# Refining an antibody against a LytTR-type domain

This site poses a problem of mixed chemistry. Arginine and lysine side chains lie close to aromatic rings, so a binder has to accommodate positive charge and nonpolar surface together, and any polar group it buries needs a partner to replace the water it gives up.

The target is an HTH LytTR-type domain-containing protein from Sporanaerobium hydrogeniformans, and the sequence may cover just one domain: MTTKNKQLQVAVSRILYADYQDRCVCIHLKDCTVPVSGSFATLCGLLGPYPQFQPCFKGVLVNLKEVRELGGDSLVLKNGERLPVSRRLQRQVQQQRLSLAEGSLRGEWL

The starting binder is an antibody Fv: VH: DVQLQESGPSLVKPSQTLSLTCSVTGDSIRSDDWSWIRKFPGNRLEYMGFVKSSGFTYYNPSLKSRISITRDTSKNQYYLDLNSVTTEDTATYYCANVDDYYWGQGTLVTVSA VL: DIVLTQSPATLSVTPGNSVSLSCRASQSVSNQLHWYQQKSHESPRLLIKYATTLQSGIPSRFSGSGSGTDFTLSINSVETEDFGMYFCQQDLSQLDTFGGGTKLEIK

Backbone model:
Amino acid sequence: MTTKNKQLQVAVSRILYADYQDRCVCIHLKDCTVPVSGSFATLCGLLGPYPQFQPCFKGVLVNLKEVRELGGDSLVLKNGERLPVSRRLQRQVQQQRLSLAEGSLRGEWL
Amino acid sequence: DVQLQESGPSLVKPSQTLSLTCSVTGDSIRSDDWSWIRKFPGNRLEYMGFVKSSGFTYYNPSLKSRISITRDTSKNQYYLDLNSVTTEDTATYYCANVDDYYWGQGTLVTVSA
Amino acid sequence: DIVLTQSPATLSVTPGNSVSLSCRASQSVSNQLHWYQQKSHESPRLLIKYATTLQSGIPSRFSGSGSGTDFTLSINSVETEDFGMYFCQQDLSQLDTFGGGTKLEIK
């Protein structure tokens, strides 16, 4: 159980973002991109229990733990990749990113 | 109020490049999608793509080899270039900001020999 | 691509009667389905966003329902100004797609 939970956490932590463009529902990992069979809505539902995953643009779900900078209409991931952020989602993305940072500080030593 | 106005030729010959300009006026257009959408005869709508003020672009895969959307933020304009047109590209072309649901009035472009 | 199928293609109605227009998606779009009206020689006008939210300035006789794959636009007591084309649009994916439209015409 513990080893399997560790592997699940590593798998999720390797996800930078997921998107739906070019007729591909794709998961973008730190080292590769994996196409997924199934709908983007289903993928978003599966990742919903993980609070780091947030919609940031139409057809884009980002791992906020991998965000280095958040701007008004874009963000930059820790690997330097840039993603669009829609104006209507920007505030929600910013608020959730701040919530994760606060939770990390409080939970770091528990 | 934000207004979007399409301009460009109304007639283009096959194999040429269709080039359109969207002029944006008003006091509030910022970090939004600057989209092109076309309506074919028979009322079918097709999303062509967008450019953001930050420079991100997205193109419909069916057009990806032929389309370019660019912008000039100093002129508050963005542009559509569609290469190698055929009669199937005859449509009314709209510029649009889909985040705020603004559409231009549309301009009919006919592709005919 | 997410295909949106609208039905019926044409709907004839006497003013004062109520109608419902259908939009079905080929896969779930959650609530990211929007309804537009387009009259002759005009640009599209947003009526309903996120399946159910009435856009500011749109008469309350318009309403939207549904989620996932099945969506309905309802017009209670159609007025003569309501005749025209109606489109659904999804923006769940980066590639927006539109329904084929329903023409609402006078009976």
């Amino acid at each position: 159980m513990t080893t399997k939970n560790k592997q699940l956490q590593v798998a999720v932590s390797r996800i930078l973002y997921a998107d739906y463009q070019d007729r591909c529902v794709c998961i973008h990992l730190k080292d590769c991109t994996v196409p997924v069979s199934g709908s983007f809505a289903t993928l978003c539902g599966l990742l919903g229990p993980y609070p780091q995953f947030q919609p940031c643009f139409k057809g884009v779900l980002v791992n906020l733990k991998e965000v280095r900078e958040l701007g008004g209409d874009s963000l930059v991931l820790k690997n330097g990749e840039r993603l669009p952020v829609s104006r209507r989602l920007q505030r929600q993305v910013q608020q959730q990113r701040l919530s994760l940072a606060e939770g990390s500080l409080r939970g770091e030593w528990l | 109020d934000v207004q979007l106005q399409e301009s460009g030729p109304s007639l283009v010959k096959p194999s040429q490049t269709l080039s359109l300009t969207c002029s944006v006026t008003g006091d509030s257009i910022r970090s939004d999608d600057w989209s092109w959408i076309r309506k074919f005869p028979g009322n079918r709508l097709e999303y062509m793509g967008f450019v953001k003020s930050s420079g991100f672009t997205y193109y419909n895969p069916s057009l990806k080899s032929r389309i370019s959307i660019t912008r000039d933020t100093s002129k508050n304009q963005y542009y559509l270039d569609l290469n190698s047109v055929t009669t199937e590209d005859t449509a009314t072309y709209y510029c649009a900001n889909v985040d705020d649901y603004y559409w231009g009035q549309g301009t009919l472009v006919t592709v005919s020999a | 691509d997410i295909v949106l199928t609208q039905s019926p293609a044409t709907l004839s109605v006497t003013p004062g009667n109520s109608v419902s227009l259908s939009c079905r998606a080929s896969q779930s779009v959650s609530n990211q389905l929007h309804w537009y009206q387009q009259k002759s020689h005009e640009s599209p006008r947003l009526l309903i966003k996120y399946a159910t939210t009435l856009q500011s300035g749109i008469p309350s006789r318009f309403s939207g329902s549904g989620s996932g794959t099945d969506f309905t636009l309802s017009i209670n007591s159609v007025e003569t100004e309501d005749f025209g084309m109606y489109f659904c649009q999804q923006d769940l994916s980066q590639l927006d797609t539109f329904g084929g439209g329903t023409k609402l015409e006078i009976k």

All structures and outcomes here are computed predictions, judged at the interface rather than measured. Binder residues carry H: for the heavy chain or L: for the light chain, and target residues have no prefix. Numbering runs sequentially along each chain and follows no antibody scheme.

## 1. L:S93->V

The L:S93->V mutant is predicted to engage the target more strongly than the starting design. In CDR-L3, the serine rests against Y20 alone. Valine keeps that contact and also reaches F40 and G59, so a small branched hydrocarbon probably fills the space beside these rings better than a hydroxyl does.

The surroundings shift too. K58 gains a salt bridge from H:D99 and packing from L:D91 and L:Q94, while losing its hydrogen bond with H:Y47 and its contact with H:F50. H:D33 comes away from F57. The valine is carried forward.

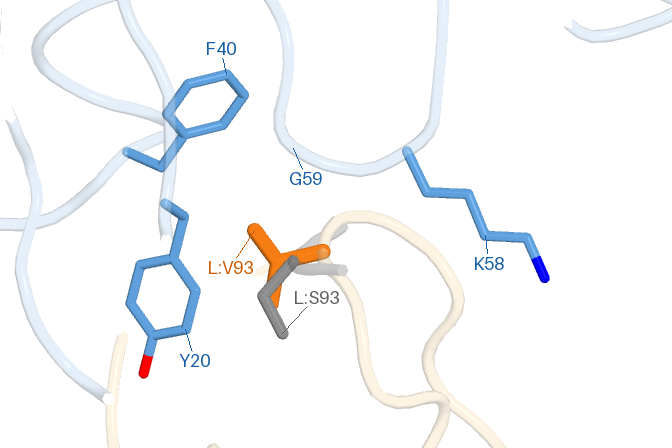
L:S93->V near Y20, F40, K58 and G59, with the old side chain in gray, the new one in orange and target residues in blue. Throughout, dashed lines are the polar contacts of just the one model drawn; the description keeps to bonds found in a majority of the models.

## 2. L:L92->F

The L:L92->F mutant binds the target better in the model. At this neighboring CDR-L3 position, leucine and phenylalanine both lie against the helix residues F40 and A41, and both make a backbone-to-backbone hydrogen bond with G59. Elsewhere, L:D91 loses its contact with K58.

Since the partners of position 92 are unchanged, the gain may come from the quality of the fit, with a broad ring covering the nonpolar patch more fully. The phenylalanine joins L:V93 in the best design so far.

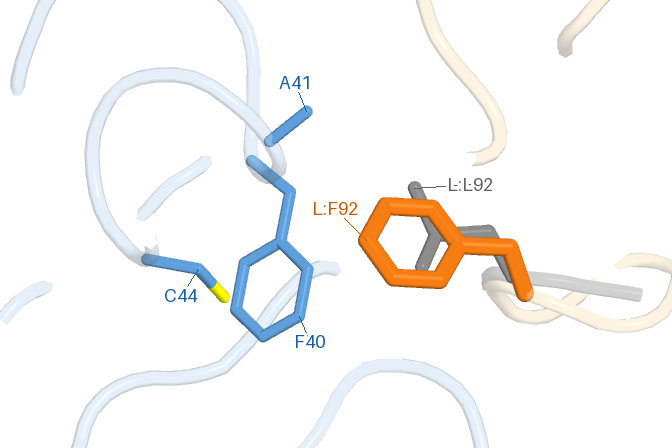
L:L92->F with target residues F40, A41 and C44.

## 3. L:F92->Q

The computed verdict on L:F92->Q is greatly reduced binding. Glutamine keeps the backbone hydrogen bond to G59 and still touches A41, and L:D91 regains K58, but the contact with F40 disappears.

Taken together, the residues tried here suggest that the backbone bond is not enough. Leucine and phenylalanine offer F40 a hydrophobic surface, which a polar amide does poorly. L:F92 stays.

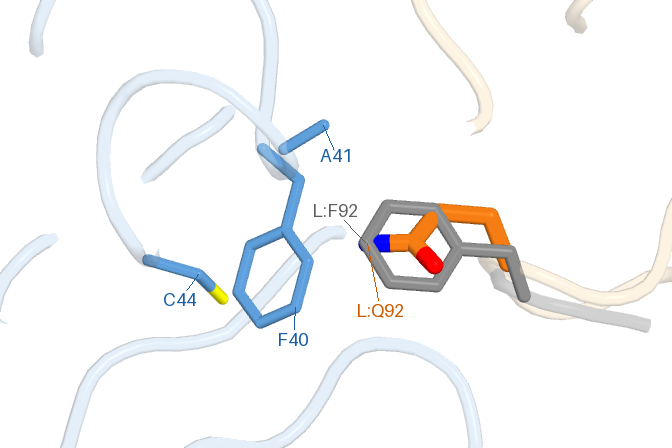
L:F92->Q beside F40, A41 and C44.

## 4. H:F50->V

Swap in H:F50->V and the design is predicted to be a far weaker binder. In CDR-H2, H:F50 sets its ring against F57 on a target strand. With valine, the complex has no reliable modelled arrangement, so there are no new contacts to interpret.

Valine is hydrophobic too, but much shorter. The likely lesson is that this position needs the reach or flat face of the ring, and H:F50 is retained.

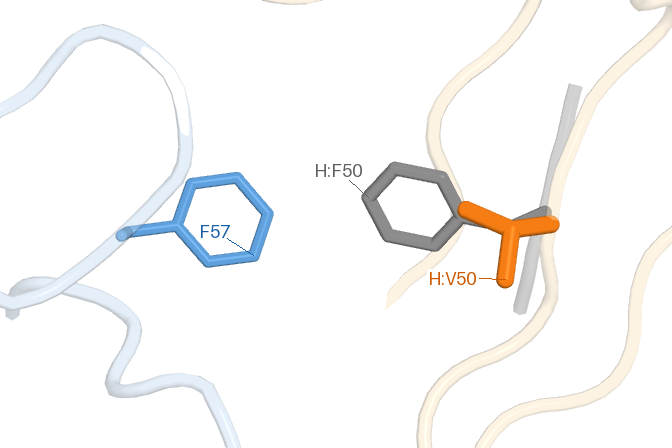
H:F50->V next to F57.

## 5. H:S31->Y

Versus the best design so far, H:S31->Y is expected to bind worse. This CDR-H1 position only grazes R87, whether it holds serine or tyrosine, so the large ring finds little new surface. Elsewhere, H:D99 gains a salt bridge with R88 and L:D96 stops packing against K58. These mixed changes do not clearly explain the decline. The serine remains.

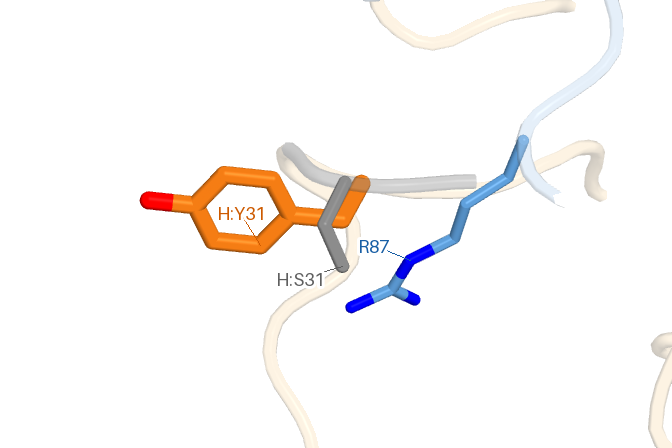
H:S31->Y near R87.

## 6. L:V93->R

The L:V93->R mutant is predicted to engage the target far less strongly than the best design so far. Valine sits among Y20, F40 and G59, whereas the arginine version yields no trustworthy placement on the target.

A long, charged side chain is plausibly hard to house in this largely nonpolar space, and nearby K58 may repel it. Either size or charge could be responsible. L:V93 is kept.

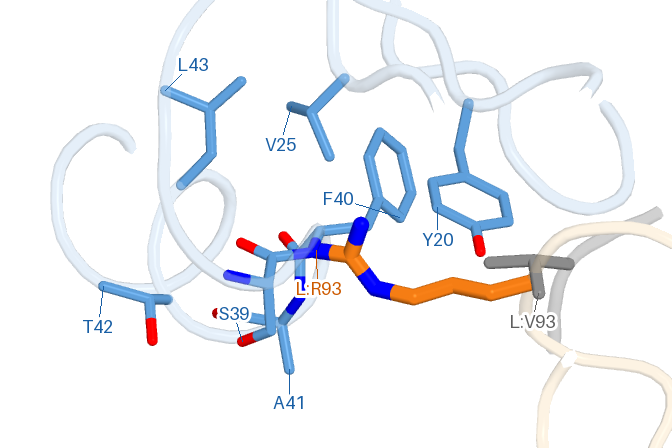
L:V93->R laid onto the earlier design's pose, near Y20, S39, F40 and A41.

## 7. L:Q94->V

The L:Q94->V mutant binds the target about as well in the prediction. The CDR-L3 glutamine packs against F57 and K58, while the shorter valine only brushes Y20, Q21 and K58. Meanwhile H:F56 picks up contacts with R82 and L83, and H:D99 a salt bridge with R88.

Those gains may offset the loss, or the glutamine may contribute little. The valine that helps one position earlier brings no benefit here, and L:Q94 stays.

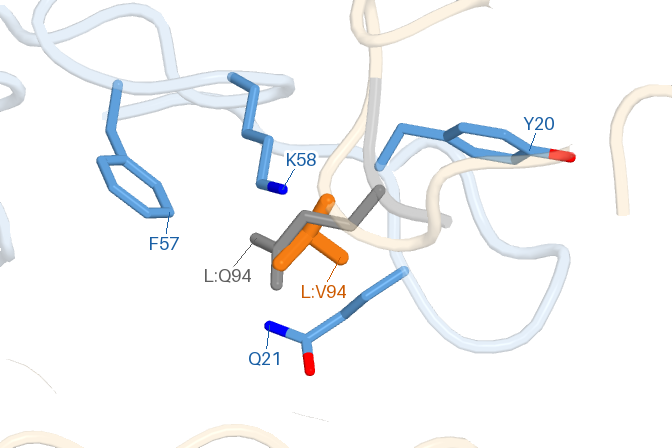
L:Q94->V with Y20, Q21, F57 and K58.

## 8. H:K52->F

The modelled verdict on H:K52->F is essentially unchanged binding. The CDR-H2 lysine lies against D73 and P84 and donates a hydrogen bond to the backbone of V85. Phenylalanine cannot make that bond and leaves D73, but it keeps P84 and adds F57 and S86. H:S53 now packs against D73.

This looks like an even exchange of polar interactions for nonpolar ones. The lysine is retained.

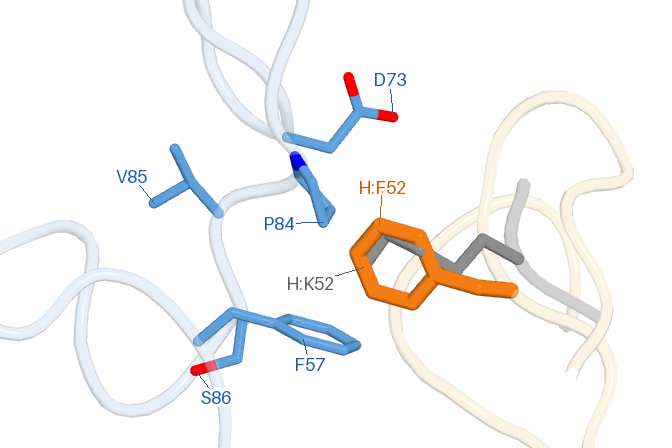
H:K52->F among F57, D73, P84, V85 and S86.

## 9. H:S31->E

Swap in H:S31->E and the binder is predicted to perform much like the best design so far. Glutamate could in principle pair with R87, but like the serine it makes only glancing contact, and no salt bridge forms.

R87 already has acidic partners in H:D32 and H:D100, so another may have little to add. Neither replacement tried at position 31 engages it firmly, and the serine stays.

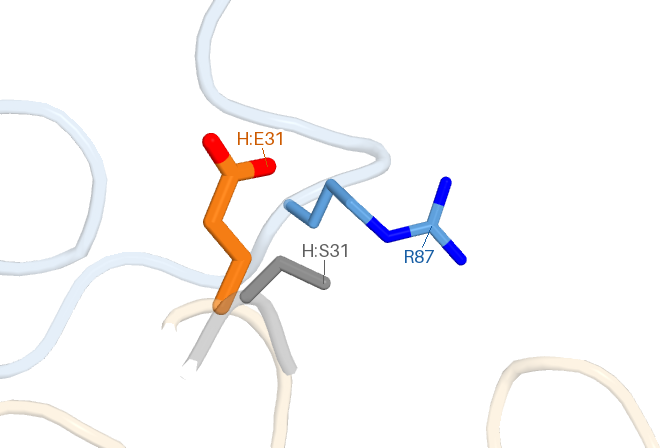
H:S31->E near R87.

## 10. H:G55->E

Versus the best design so far, H:G55->E binds better in the model. The glycine in CDR-H2 has no side chain and no consistent contact with the target. Glutamate reaches the strand residue R82, packing along it and forming a salt bridge. Next door, H:F56 gains contacts with S74, R82 and L83, while H:S53 loses a hydrogen bond to D73.

The benefit probably comes from extending the interface over R82, though charge pairing and added packing arrive together and cannot be separated in this mutant. H:E55 is carried forward with L:F92 and L:V93.

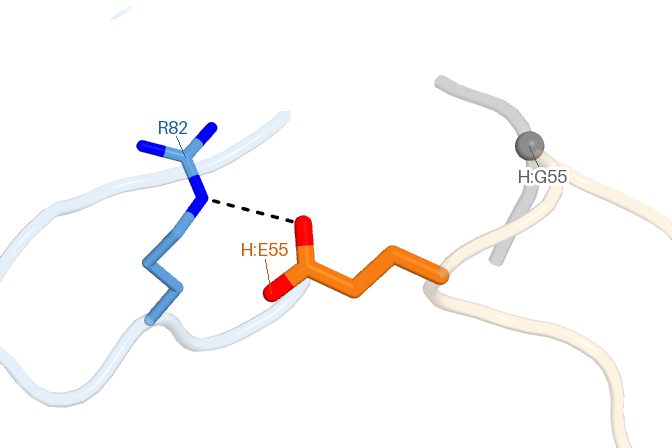
H:G55->E beside R82, with the old binder laid onto the new pose.

## 11. L:V93->F

The L:V93->F mutant is expected to engage the target less strongly than the best design so far. Phenylalanine still meets Y20 and F40 but lacks the valine's contact with G59. H:D99 loses its salt bridge with K58 and L:Q27 leaves S39, although H:F50 gains contact with K58.

The ring may be too bulky to settle where valine does. With serine, arginine and phenylalanine all predicted to be poorer, the position seems to need a side chain that is both nonpolar and compact. L:V93 remains.

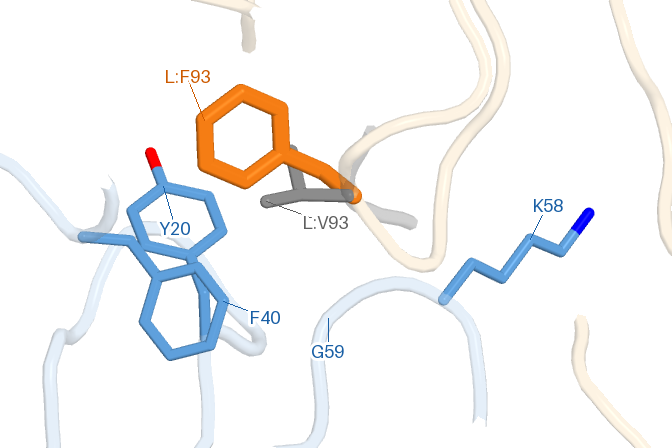
L:V93->F with Y20, F40, K58 and G59.

## 12. H:D33->E

The H:D33->E mutant is computed to bind the target about as well. Both acids pack against F57 from CDR-H1, so the extra methylene preserves the charge and finds no new partner. The hydrogen bond from H:S31 to R87 and the salt bridge from H:D99 to K58 drop out without an evident cost, which the contacts do not explain. The aspartate is kept.

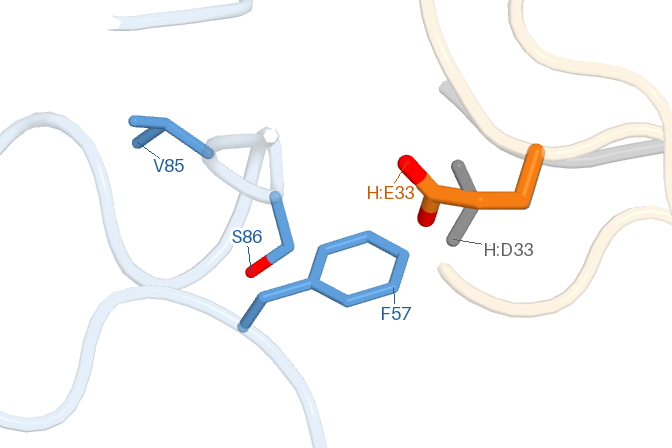
H:D33->E near F57, V85 and S86.

## 13. L:D91->N

The predicted verdict on L:D91->N is little change in binding. The CDR-L3 aspartate forms a salt bridge with R88, on a target helix. Asparagine is similar in shape but neutral; it gives up that bridge and only skims K58. The hydrogen bond from L:Y50 to R88 also goes.

An exposed salt bridge can be worth little because water competes for both partners, and H:D99 may cover R88 well enough. L:D91 stays.

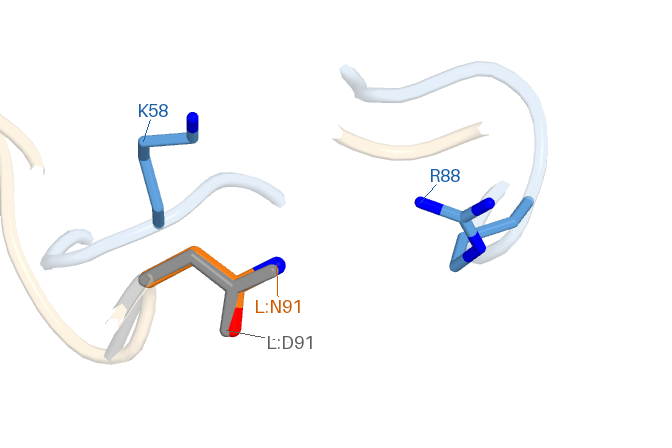
L:D91->N with K58 and R88.

## 14. H:Y58->F

Swap in H:Y58->F and the modelled binder ends up about level with the best design so far. Neither ring makes lasting contact with the target from this CDR-H2 position, so removing the hydroxyl apparently costs nothing at the interface. H:K52 gains a contact with F57, to no clear effect. The tyrosine remains.

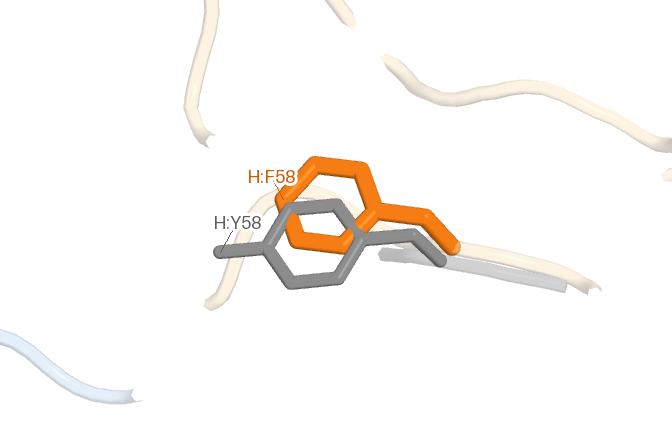
H:Y58->F, with no target residue close enough to be drawn.

## 15. H:E55->W

Versus the best design so far, H:E55->W is predicted to bind about equally well. Tryptophan gives up the salt bridge but spreads across S74, R82, L83 and P84. It takes over surface from H:F56, which leaves S74, R82 and L83 and now touches F57, as does H:K52.

A negative charge is therefore apparently not essential here. Glutamate and tryptophan both reach R82, which glycine does not, and broad packing seems able to stand in for the ion pair. H:E55 is retained.

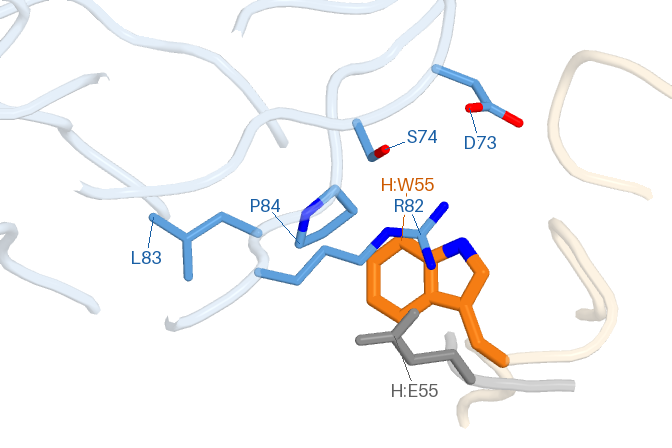
H:E55->W with D73, S74, R82, L83 and P84.

## The final design

The best design overall is H:G55->E/L:L92->F/L:S93->V. It is predicted to bind far better than the starting antibody, and its interface is modelled with confidence.

Its sequences are: VH: DVQLQESGPSLVKPSQTLSLTCSVTGDSIRSDDWSWIRKFPGNRLEYMGFVKSSEFTYYNPSLKSRISITRDTSKNQYYLDLNSVTTEDTATYYCANVDDYYWGQGTLVTVSA VL: DIVLTQSPATLSVTPGNSVSLSCRASQSVSNQLHWYQQKSHESPRLLIKYATTLQSGIPSRFSGSGSGTDFTLSINSVETEDFGMYFCQQDFVQLDTFGGGTKLEIK

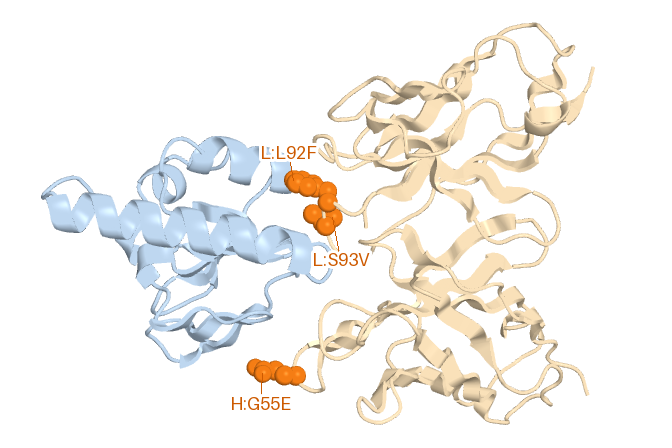
The whole final complex, with the target in pale blue, the binder in pale orange and the side chains that differ from the start as orange spheres.

## What this target wants

The predictions favor well-fitted hydrophobic side chains against the target's aromatic rings. L:92 does best with phenylalanine over F40 and A41, its backbone bonded to G59. L:93 favors a compact valine among Y20, F40 and G59, and H:50 favors its phenylalanine against F57. At H:55, a side chain that reaches R82 is preferred to glycine, with glutamate and tryptophan doing about equally well.

Around these positions, acids meet the target's basic residues: H:D27, H:D32 and H:D100 pair with R87, H:D99 and L:D91 with R88, and H:D99 and L:D96 with K58. Of these, only L:D91 is edited, and its charge appears dispensable. The single substitutions tried at H:33, H:52, H:58 and L:94 are also tolerated without predicted gain.

The models argue against a polar amide at L:92, a bulky or positively charged residue at L:93, a shrunken side chain at H:50 and tyrosine at H:31. They favor added size or charge only where the side chain can reach a partner and has room to settle against it.